Biochemist: The target is a bacterial radical SAM domain-containing protein, possibly one domain of it: MTYPNNILYKVTKPARYTGGEWNSIIKDWDRTAIKIALCYPDLYEIGMSNMALPILYDLLNSQPDVLAERVYAPWTDMEAAMRTAGIPLLSLESKHRLKDFDIIGFSLDYELTYTNVLNILDLAQIPVLSSERNDSHPLVIAGGSCCLNPEPMSDFIDFFVIGDGEEVLLELLDSFRDCKGKKAPKKELLRQVATIPGIYVPSLYRVEYQLMV

The starting binder is a nanobody: EVQLVESGGGLVKPGGSLRLSCAASGFTDNNYLMAWFRQAPGKEREFVSAIRRRGRTRYADSVKGRFTISRDNAKNSLYLQMNSLRAEDTAVYYCAAADRRSYPSPDPDSYKYWGQGTLVTVSS

The two are predicted to dock like this:
């Protein structure tokens, strides 16, 4: 899938959306078992200055069975053009729809970007509320410094990564590989990842609290 | 230089217990994935269990519920508590380590460092 040229010609700074940077990692979509969209919920040039994102990008793509691709928030002109044309938000490297990924991971560094998270999910044609997503949708997760206070976003994010994101991601991948090999439902994956120190699963806390009463 | 040294092997009756230890040295930090493998005579090395630095574990189905892997990061030590031992558990047991980014794979080729092994014999 690609963005049409007639859209790219109408927007400012179309290079935000084309990809093809010298240091991009391109993997075979059909030969990778796990597909992760790394979303920085701000403009391309803002996200490209982030120092943690390249570390996660390299870590995830260093896994032979993982493909990780980047996603940034479009500027308002591109957003409007996409909505008018009915074109969903695409990943930067291979131009796949975000709903074709297994995991959508947001880096939450600033509370001012929270509305961009919701807008990205809407542009990706993924249900914004966690309670409305099912086994056919990606898991929507978040990490970064704002996840120390996860409750403002808890209705939208399936689970949060708090603290050392690299170690937590490695353990998350262990659980994901196990569940995928068994074709386990997402509910089982959520129960497994909840045992990982540094993961907070809002839906399981609500259920466990009710059962304790 | 990274070194792994196993100990605690021996002869035990069926149904008995043993605890294996592995002393690790030469690591620049304790951020390694650690594992136990075993090799019975005439067979390939077989995955037993693995543990990440933060304690997340994986077990082969044949040992799940009977064996417990643990580690002490302060001492750079790996342990395997083996209970309800069977004749088919007879093997040389190896301590192994891989980079922290590695998946705890049952494939021995995924592990960079190996100990010399300790023999466990389960026999009447």
């Amino acid at each position: 899938m690609t963005y049409p040229n007639n859209i790219l010609y109408k927007v400012t700074k179309p290079a935000r959306y084309t990809g093809g940077e010298w240091n991009s990692i391109i993997k075979d979509w059909d030969r990778t078992a796990i597909k992760i969209a790394l979303c920085y919920p701000d403009l391309y040039e803002i996200g490209m200055s982030n120092m943690a994102l390249p570390i996660l990008y390299d870590l995830l793509n260093s896994q032979p069975d993982v493909l990780a691709e980047r996603v940034y928030a479009p500027w308002t002109d591109m957003e409007a053009a996409m909505r008018t044309a009915g074109i969903p938000l695409l990943s930067l490297e291979s131009k796949h729809r975000l709903k074709d990924f297994d995991i959508i991971g947001f880096s939450l560094d600033y509370e001012l970007t929270y509305t961009n998270v919701l807008n990205i999910l809407d542009l990706a044609q993924i249900p914004v509320l966690s309670s409305e997503r099912n086994d056919s949708h990606p898991l929507v997760i978040a990490g970064g410094s704002c996840c120390l206070n996860p409750e403002p976003m808890s209705d939208f994010i399936d689970f949060f990564v708090i603290g050392d994101g690299e170690e937590v991601l490695l353990e998350l991948l262990d659980s994901f590989r196990d569940c995928k090999g068994k074709k386990a439902p997402k509910k089982e994956l959520l129960r497994q990842v909840a045992t990982i120190p540094g993961i907070y699963v809002p839906s399981l806390y609500r259920v466990e609290y009710q059962l304790m009463v | 230089e990274v070194q792994l040294v196993e100990s605690g092997g021996g002869l035990v009756k069926p149904g008995g217990s043993l605890r294996l230890s592995c002393a690790a040295s030469g690591f620049t930090d304790n951020n390694y994935l650690m594992a136990w493998f075993r090799q019975a005579p005439g067979k390939e090395r077989e995955f037993v269990s693995a543990i990440r630095r933060r304690g997340r574990t994986r077990y082969a189905d044949s040992v799940k519920g009977r064996f417990t892997i643990s580690r002490d990061n302060a001492k750079n030590s790996l342990y395997l508590q083996m209970n309800s031992l069977r004749a088919e558990d007879t093997a040389v047991y190896y301590c192994a380590a891989a980079d922290r980014r590695s998946y705890p794979s049952p494939d021995p080729d995924s592990y960079k460092y190996w100990g010399q092994g300790t023999l466990v014999t389960v026999s009447s």

With each chain numbered sequentially, how does it sit?

Structural biologist: These structures and binding effects are model predictions, and experiments might show something different. The nanobody faces an acidic, largely helical surface. In CDR2, Arg52 forms a salt bridge with target Asp174 and Arg54 with Glu171, while Arg56 lies against Glu171 and Ile196. In CDR3, Arg100 pairs with target Glu166 and Glu167, and Arg101 with Asp58. Binder Tyr103 and Pro104 rest on target Arg177 and Asp174, respectively.

Biochemist: Taking that as the parent sequence, what does Asn31 to Asp do?

Structural biologist: It is predicted to leave binding about the same, so Asn31 stays. This CDR1 asparagine only grazes target Glu167, and aspartate finds no lasting contact.

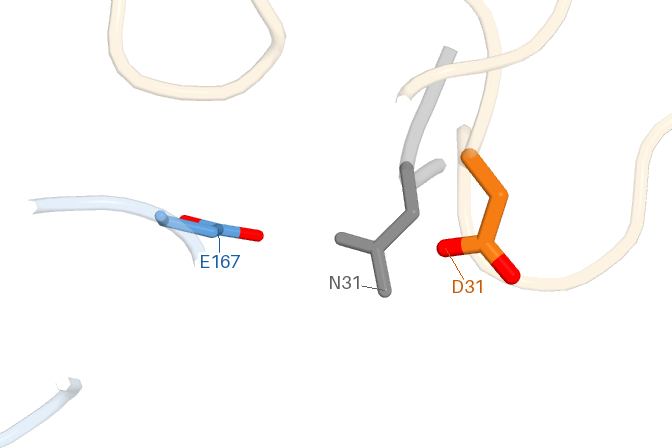
Asn31 to Asp near target Glu167, with the old side chain gray, the new one orange and the target blue. In every panel, a dashed line is a polar contact in that particular model; only those that persist from model to model count as bonds in the text.

Biochemist: What about Arg54 to Lys?

Structural biologist: That is predicted to diminish binding sharply. Besides pairing with target Glu171, the arginine lies against Glu167 and Pro197 and hydrogen-bonds to the Pro197 backbone. The lysine variant cannot be placed reliably. Since the charge is unchanged, arginine's reach and branched hydrogen-bonding group probably matter.

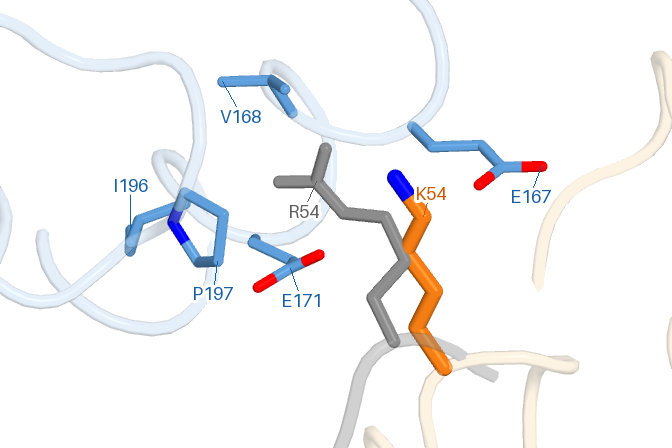
Arg54 to Lys beside target Glu167, Glu171 and Pro197.

Biochemist: And Tyr103 to Pro?

Structural biologist: It comes out ahead in the prediction and becomes the parent sequence. Tyrosine leans on target Arg177, whereas proline only brushes Gln63, Pro64 and Arg177. Binder Arg52 also settles against target Asp174. With so little direct contact, proline may help by shaping CDR3.

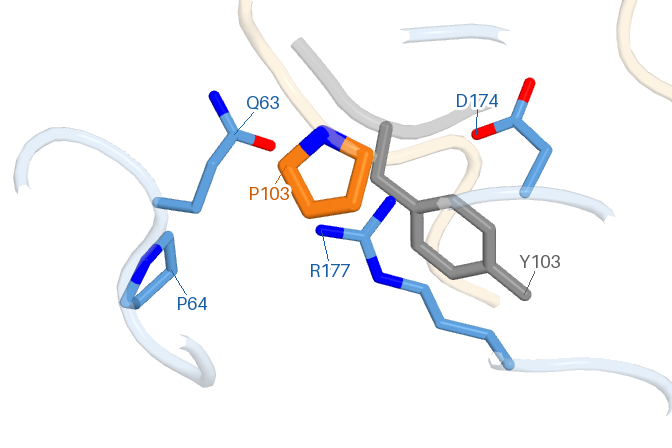
Tyr103 to Pro near target Gln63, Pro64 and Arg177.

Biochemist: How does Arg56 to Phe fare?

Structural biologist: The edit is predicted to be harmless but no help, and is not kept. The ring gives up a hydrogen bond to target Ser175 and lies across Glu171, Asp174, Ser175 and Ile196, perhaps an even trade. Binder Arg52 loses its packing against Asp174.

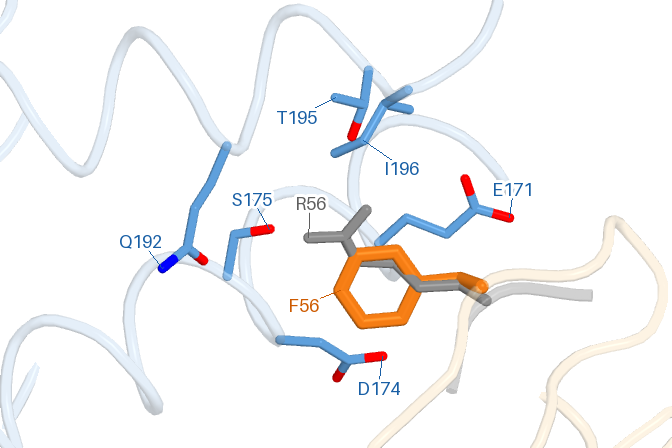
Arg56 to Phe beside target Glu171, Asp174, Ser175 and Ile196.

Biochemist: What happens with Arg101 to Trp?

Structural biologist: The modelled interaction gets weaker. Tryptophan keeps the contact with target Leu59 and the backbone hydrogen bond to Gln63, and reaches Leu170. That apparently cannot repay the lost salt bridges to Asp58 and Glu166.

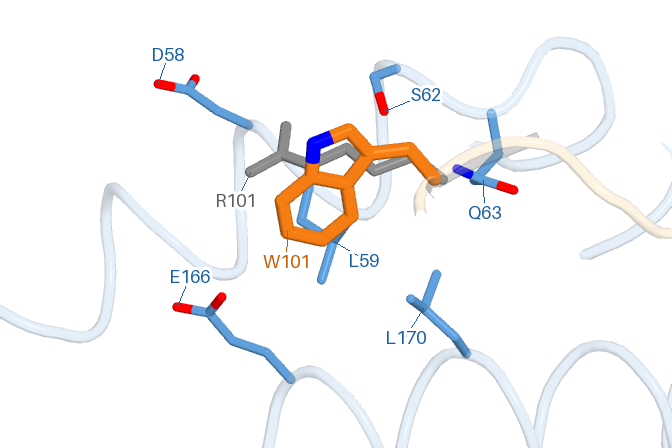
Arg101 to Trp among target Asp58, Leu59, Gln63, Glu166 and Leu170.

Biochemist: And Arg100 to Tyr with Arg101 to Met?

Structural biologist: Together they are predicted to be very harmful, and no dependable pose emerges. Removing the partners of target Asp58, Glu166 and Glu167 is the likely cause, though neither edit can be singled out.

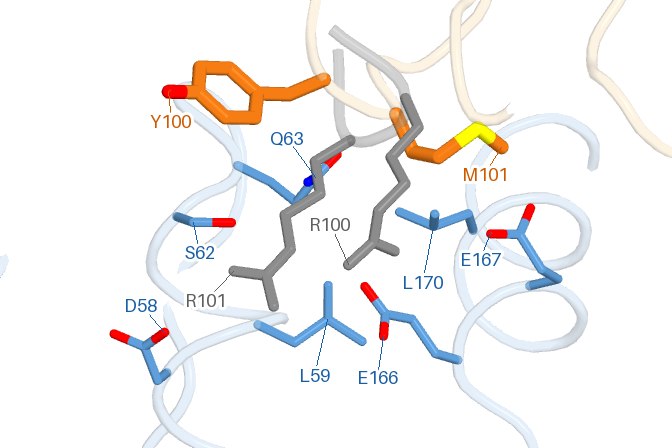
Arg100 to Tyr and Arg101 to Met, overlaid on the parent pose near target Asp58, Glu166 and Glu167.

Biochemist: What about Arg56 to Phe with Pro104 to Leu?

Structural biologist: This pair is predicted to boost binding, and both edits enter the parent sequence. Phenylalanine covers the same patch as before. Leucine still touches target Asp174 and adds a backbone hydrogen bond to it, plausibly through the amide hydrogen that proline lacks. Since Phe56 alone changes little, the gain seems to need Leu104, possibly in cooperation with the ring.

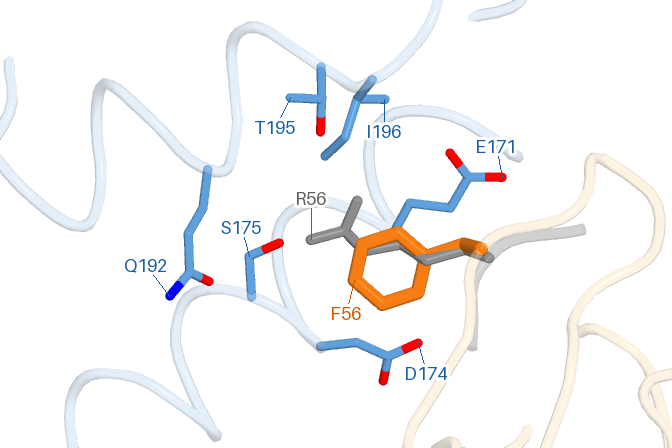
Arg56 to Phe in the double variant, beside target Glu171, Asp174, Ser175 and Ile196.

Biochemist: What does Leu104 to Glu do?

Structural biologist: It is predicted to impair binding. The backbone hydrogen bond survives, but a negative charge now sits beside target Asp174, which probably repels it. Target Glu167 also switches its salt bridge from binder Arg100 to Arg53.

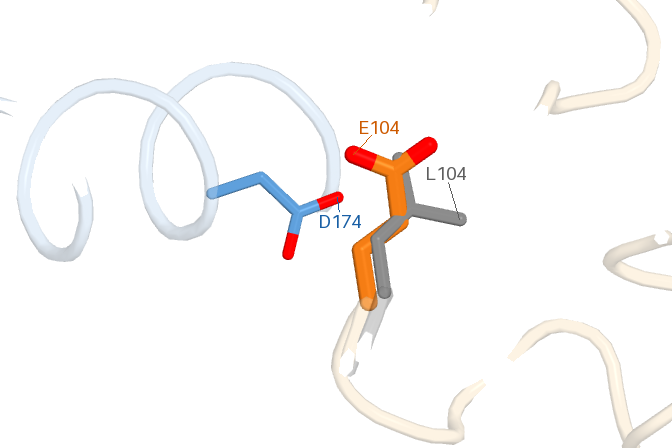
Leu104 to Glu beside target Asp174.

Biochemist: And Arg52 to His?

Structural biologist: That variant comes out far behind in the prediction, with no trustworthy placement. Arginine lies along target Leu170 and pairs with Asp174, despite the positive Arg177 nearby. Histidine, shorter and mostly neutral, presumably cannot do both.

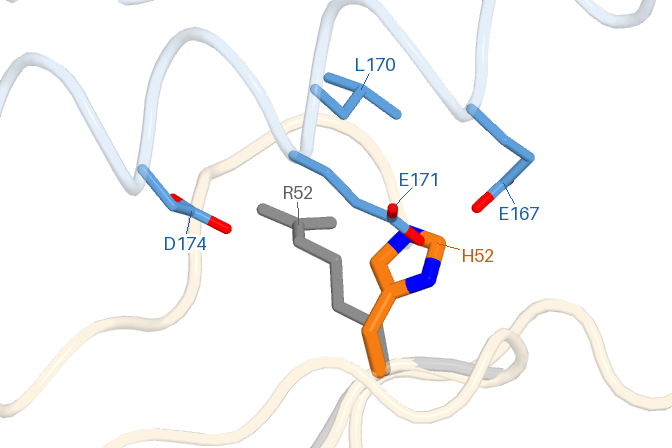
Arg52 to His, overlaid on the parent pose near target Leu170 and Asp174.

Biochemist: How about Phe56 to Arg with Pro103 to Tyr?

Structural biologist: The modelled interaction gets much weaker. Yet Arg56 gains a salt bridge to target Asp174 and a hydrogen bond to Ser175, Tyr103 still meets target Arg177, and binder Arg53 pairs with Glu167. These contacts do not explain the drop.

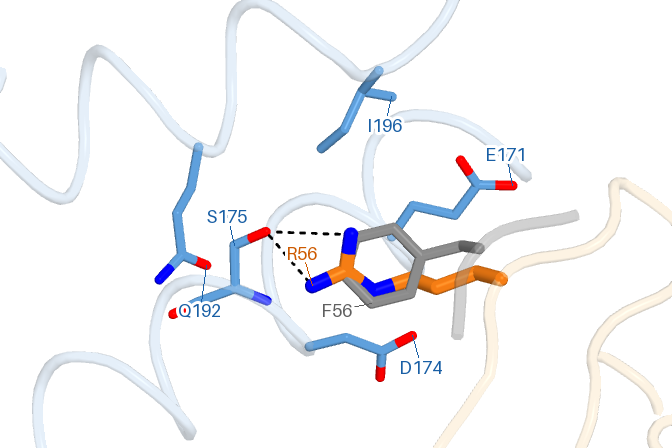
Phe56 to Arg beside target Glu171, Asp174 and Ser175.

Biochemist: What comes of Ser110 to Thr?

Structural biologist: Predicted binding is essentially unchanged, and serine stays. Neither residue at this CDR3 position holds onto the target. Binder Arg100 loses its salt bridge to target Glu167 at no evident cost.

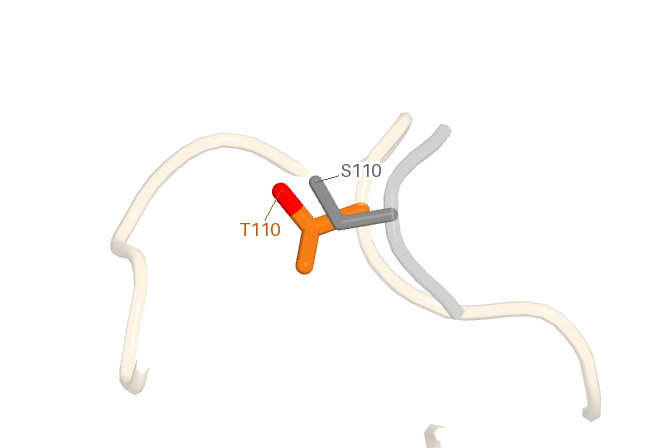
Ser110 to Thr, with no target residue close enough to draw.

Biochemist: And Arg101 to Trp in the current parent sequence?

Structural biologist: Again it is predicted to diminish binding. The ring touches target Leu59 and Leu170, and the backbone still bonds to Gln63, but the Glu166 salt bridge disappears. Charge seems more useful here than extra hydrophobic surface.

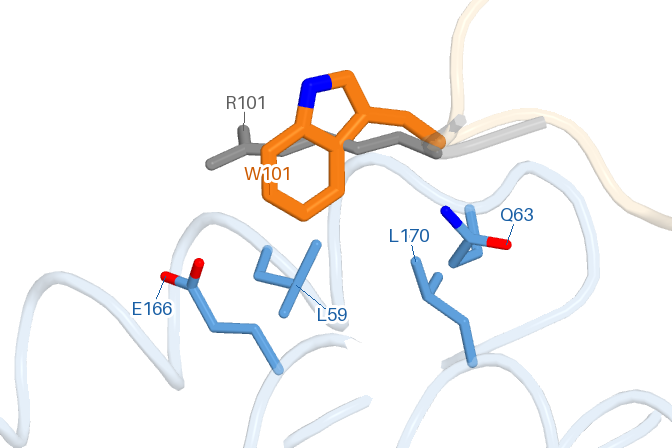
Arg101 to Trp among target Leu59, Gln63, Glu166 and Leu170.

Biochemist: What about Pro103 to Tyr alone?

Structural biologist: It is predicted to be very harmful, so it could account for the earlier loss alongside Phe56 to Arg. Both residues rest against target Arg177, leaving no explanation in the contacts. Proline's restricted backbone may favor a suitable loop shape.

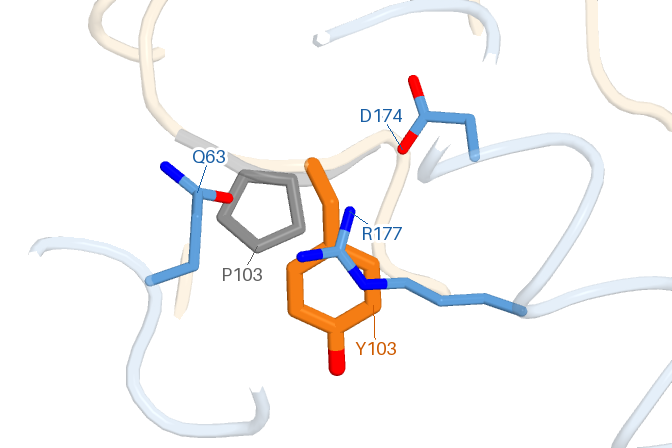
Pro103 to Tyr near target Gln63, Asp174 and Arg177.

Biochemist: How does Arg52 to Met fare?

Structural biologist: It is predicted to impair binding severely, and the pose becomes uncertain. Methionine could in principle cover target Leu170 but cannot form the Asp174 salt bridge. Taken with histidine, this suggests a need for a long, positive side chain.

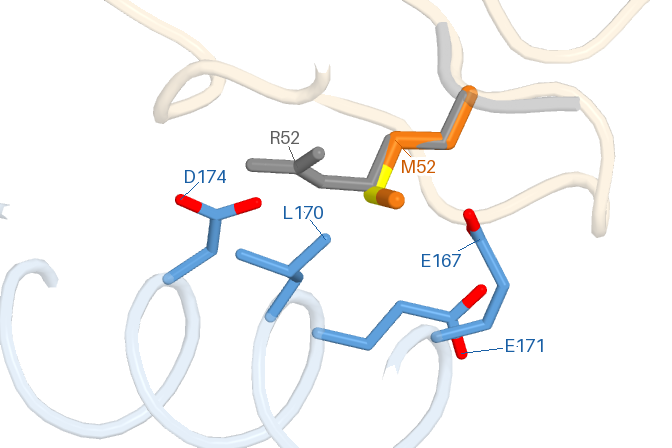
Arg52 to Met, overlaid on the parent pose near target Leu170 and Asp174.

Biochemist: And Phe56 to Arg with Leu104 to Asn?

Structural biologist: The pair comes out far behind in the prediction. Arg56 hydrogen-bonds to target Ser175, Thr195 and the Gln192 backbone but lacks the ring's packing against Asp174 and Ser175. Asn104 keeps leucine's contacts with Asp174, while binder Arg100 loses its bridge to target Glu167. Reduced hydrophobic contact may be responsible, but the two edits' shares are unresolved.

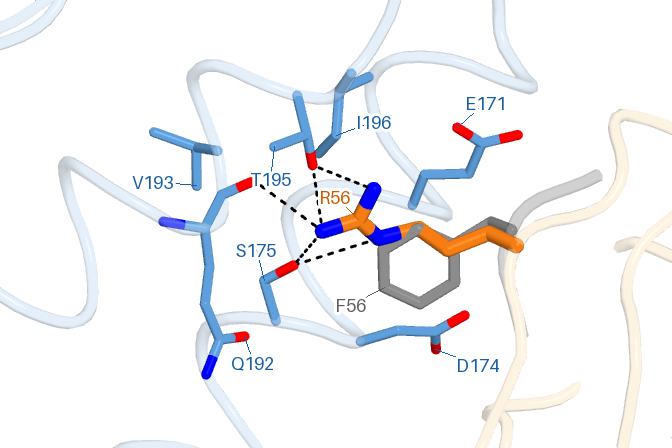
Phe56 to Arg near target Glu171, Ser175, Gln192, Thr195 and Ile196.

Biochemist: What about Arg53 to His with Arg100 to Met?

Structural biologist: They come out about level in the prediction and are not carried forward. Met100 touches target Glu166 and Glu167 without arginine's salt bridges. In CDR2, His53 hydrogen-bonds to Glu167, which Arg53 only skims. That might compensate, or the charge at binder position 100 may be dispensable.

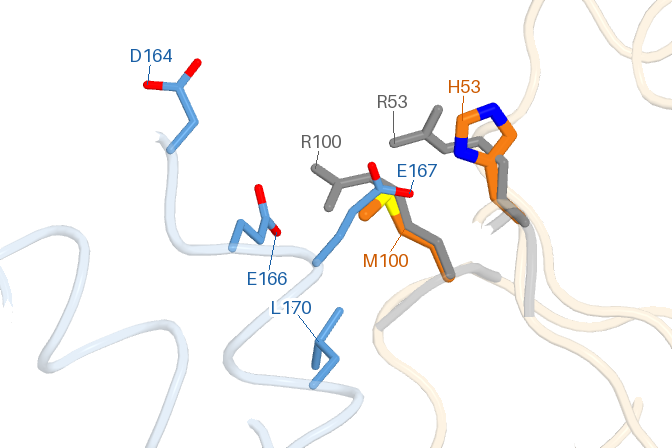
Arg53 to His and Arg100 to Met near target Glu166 and Glu167.

Biochemist: What does Asp29 to Phe do?

Structural biologist: It is predicted to improve binding and is kept. Neither residue at this CDR1 position makes a stable target contact, although binder Arg53 now lies against target Glu167. The effect may be indirect, through loop shape or less negative charge facing an acidic target.

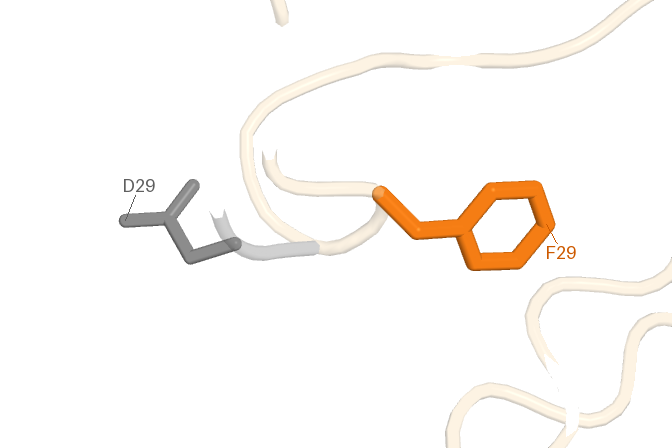
Asp29 to Phe, with the old binder overlaid on the new pose and no target residue close enough to draw.

Biochemist: Which design is best overall?

Structural biologist: The one carrying Phe29, Phe56, Pro103 and Leu104: EVQLVESGGGLVKPGGSLRLSCAASGFTFNNYLMAWFRQAPGKEREFVSAIRRRGFTRYADSVKGRFTISRDNAKNSLYLQMNSLRAEDTAVYYCAAADRRSPLSPDPDSYKYWGQGTLVTVSS

It comes out far ahead of the starting design in the prediction, with a confidently modelled interface.

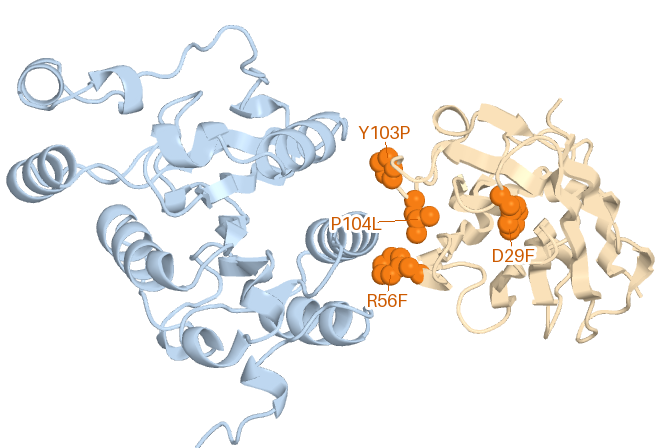
The final complex, with the target pale blue, the binder pale orange and side chains that differ from the start as orange spheres.

Biochemist: So what does this target want from a binder?

Structural biologist: The predictions favor arginines facing its acidic helix: binder Arg52 at target Asp174, Arg54 at Glu171 and Arg101 at Glu166. Binder Arg100 looks more replaceable, at least by methionine alongside His53. Around that core, they favor proline at binder position 103, hydrophobic Phe56 and Leu104 together, and phenylalanine over aspartate at 29.

They argue against an acid at 104 beside target Asp174, tyrosine at 103, tryptophan at 101, and stripping the charge from 100 and 101 together. They also strongly disfavor the replacements tried for Arg52 and Arg54, including lysine at 54, which preserves the charge.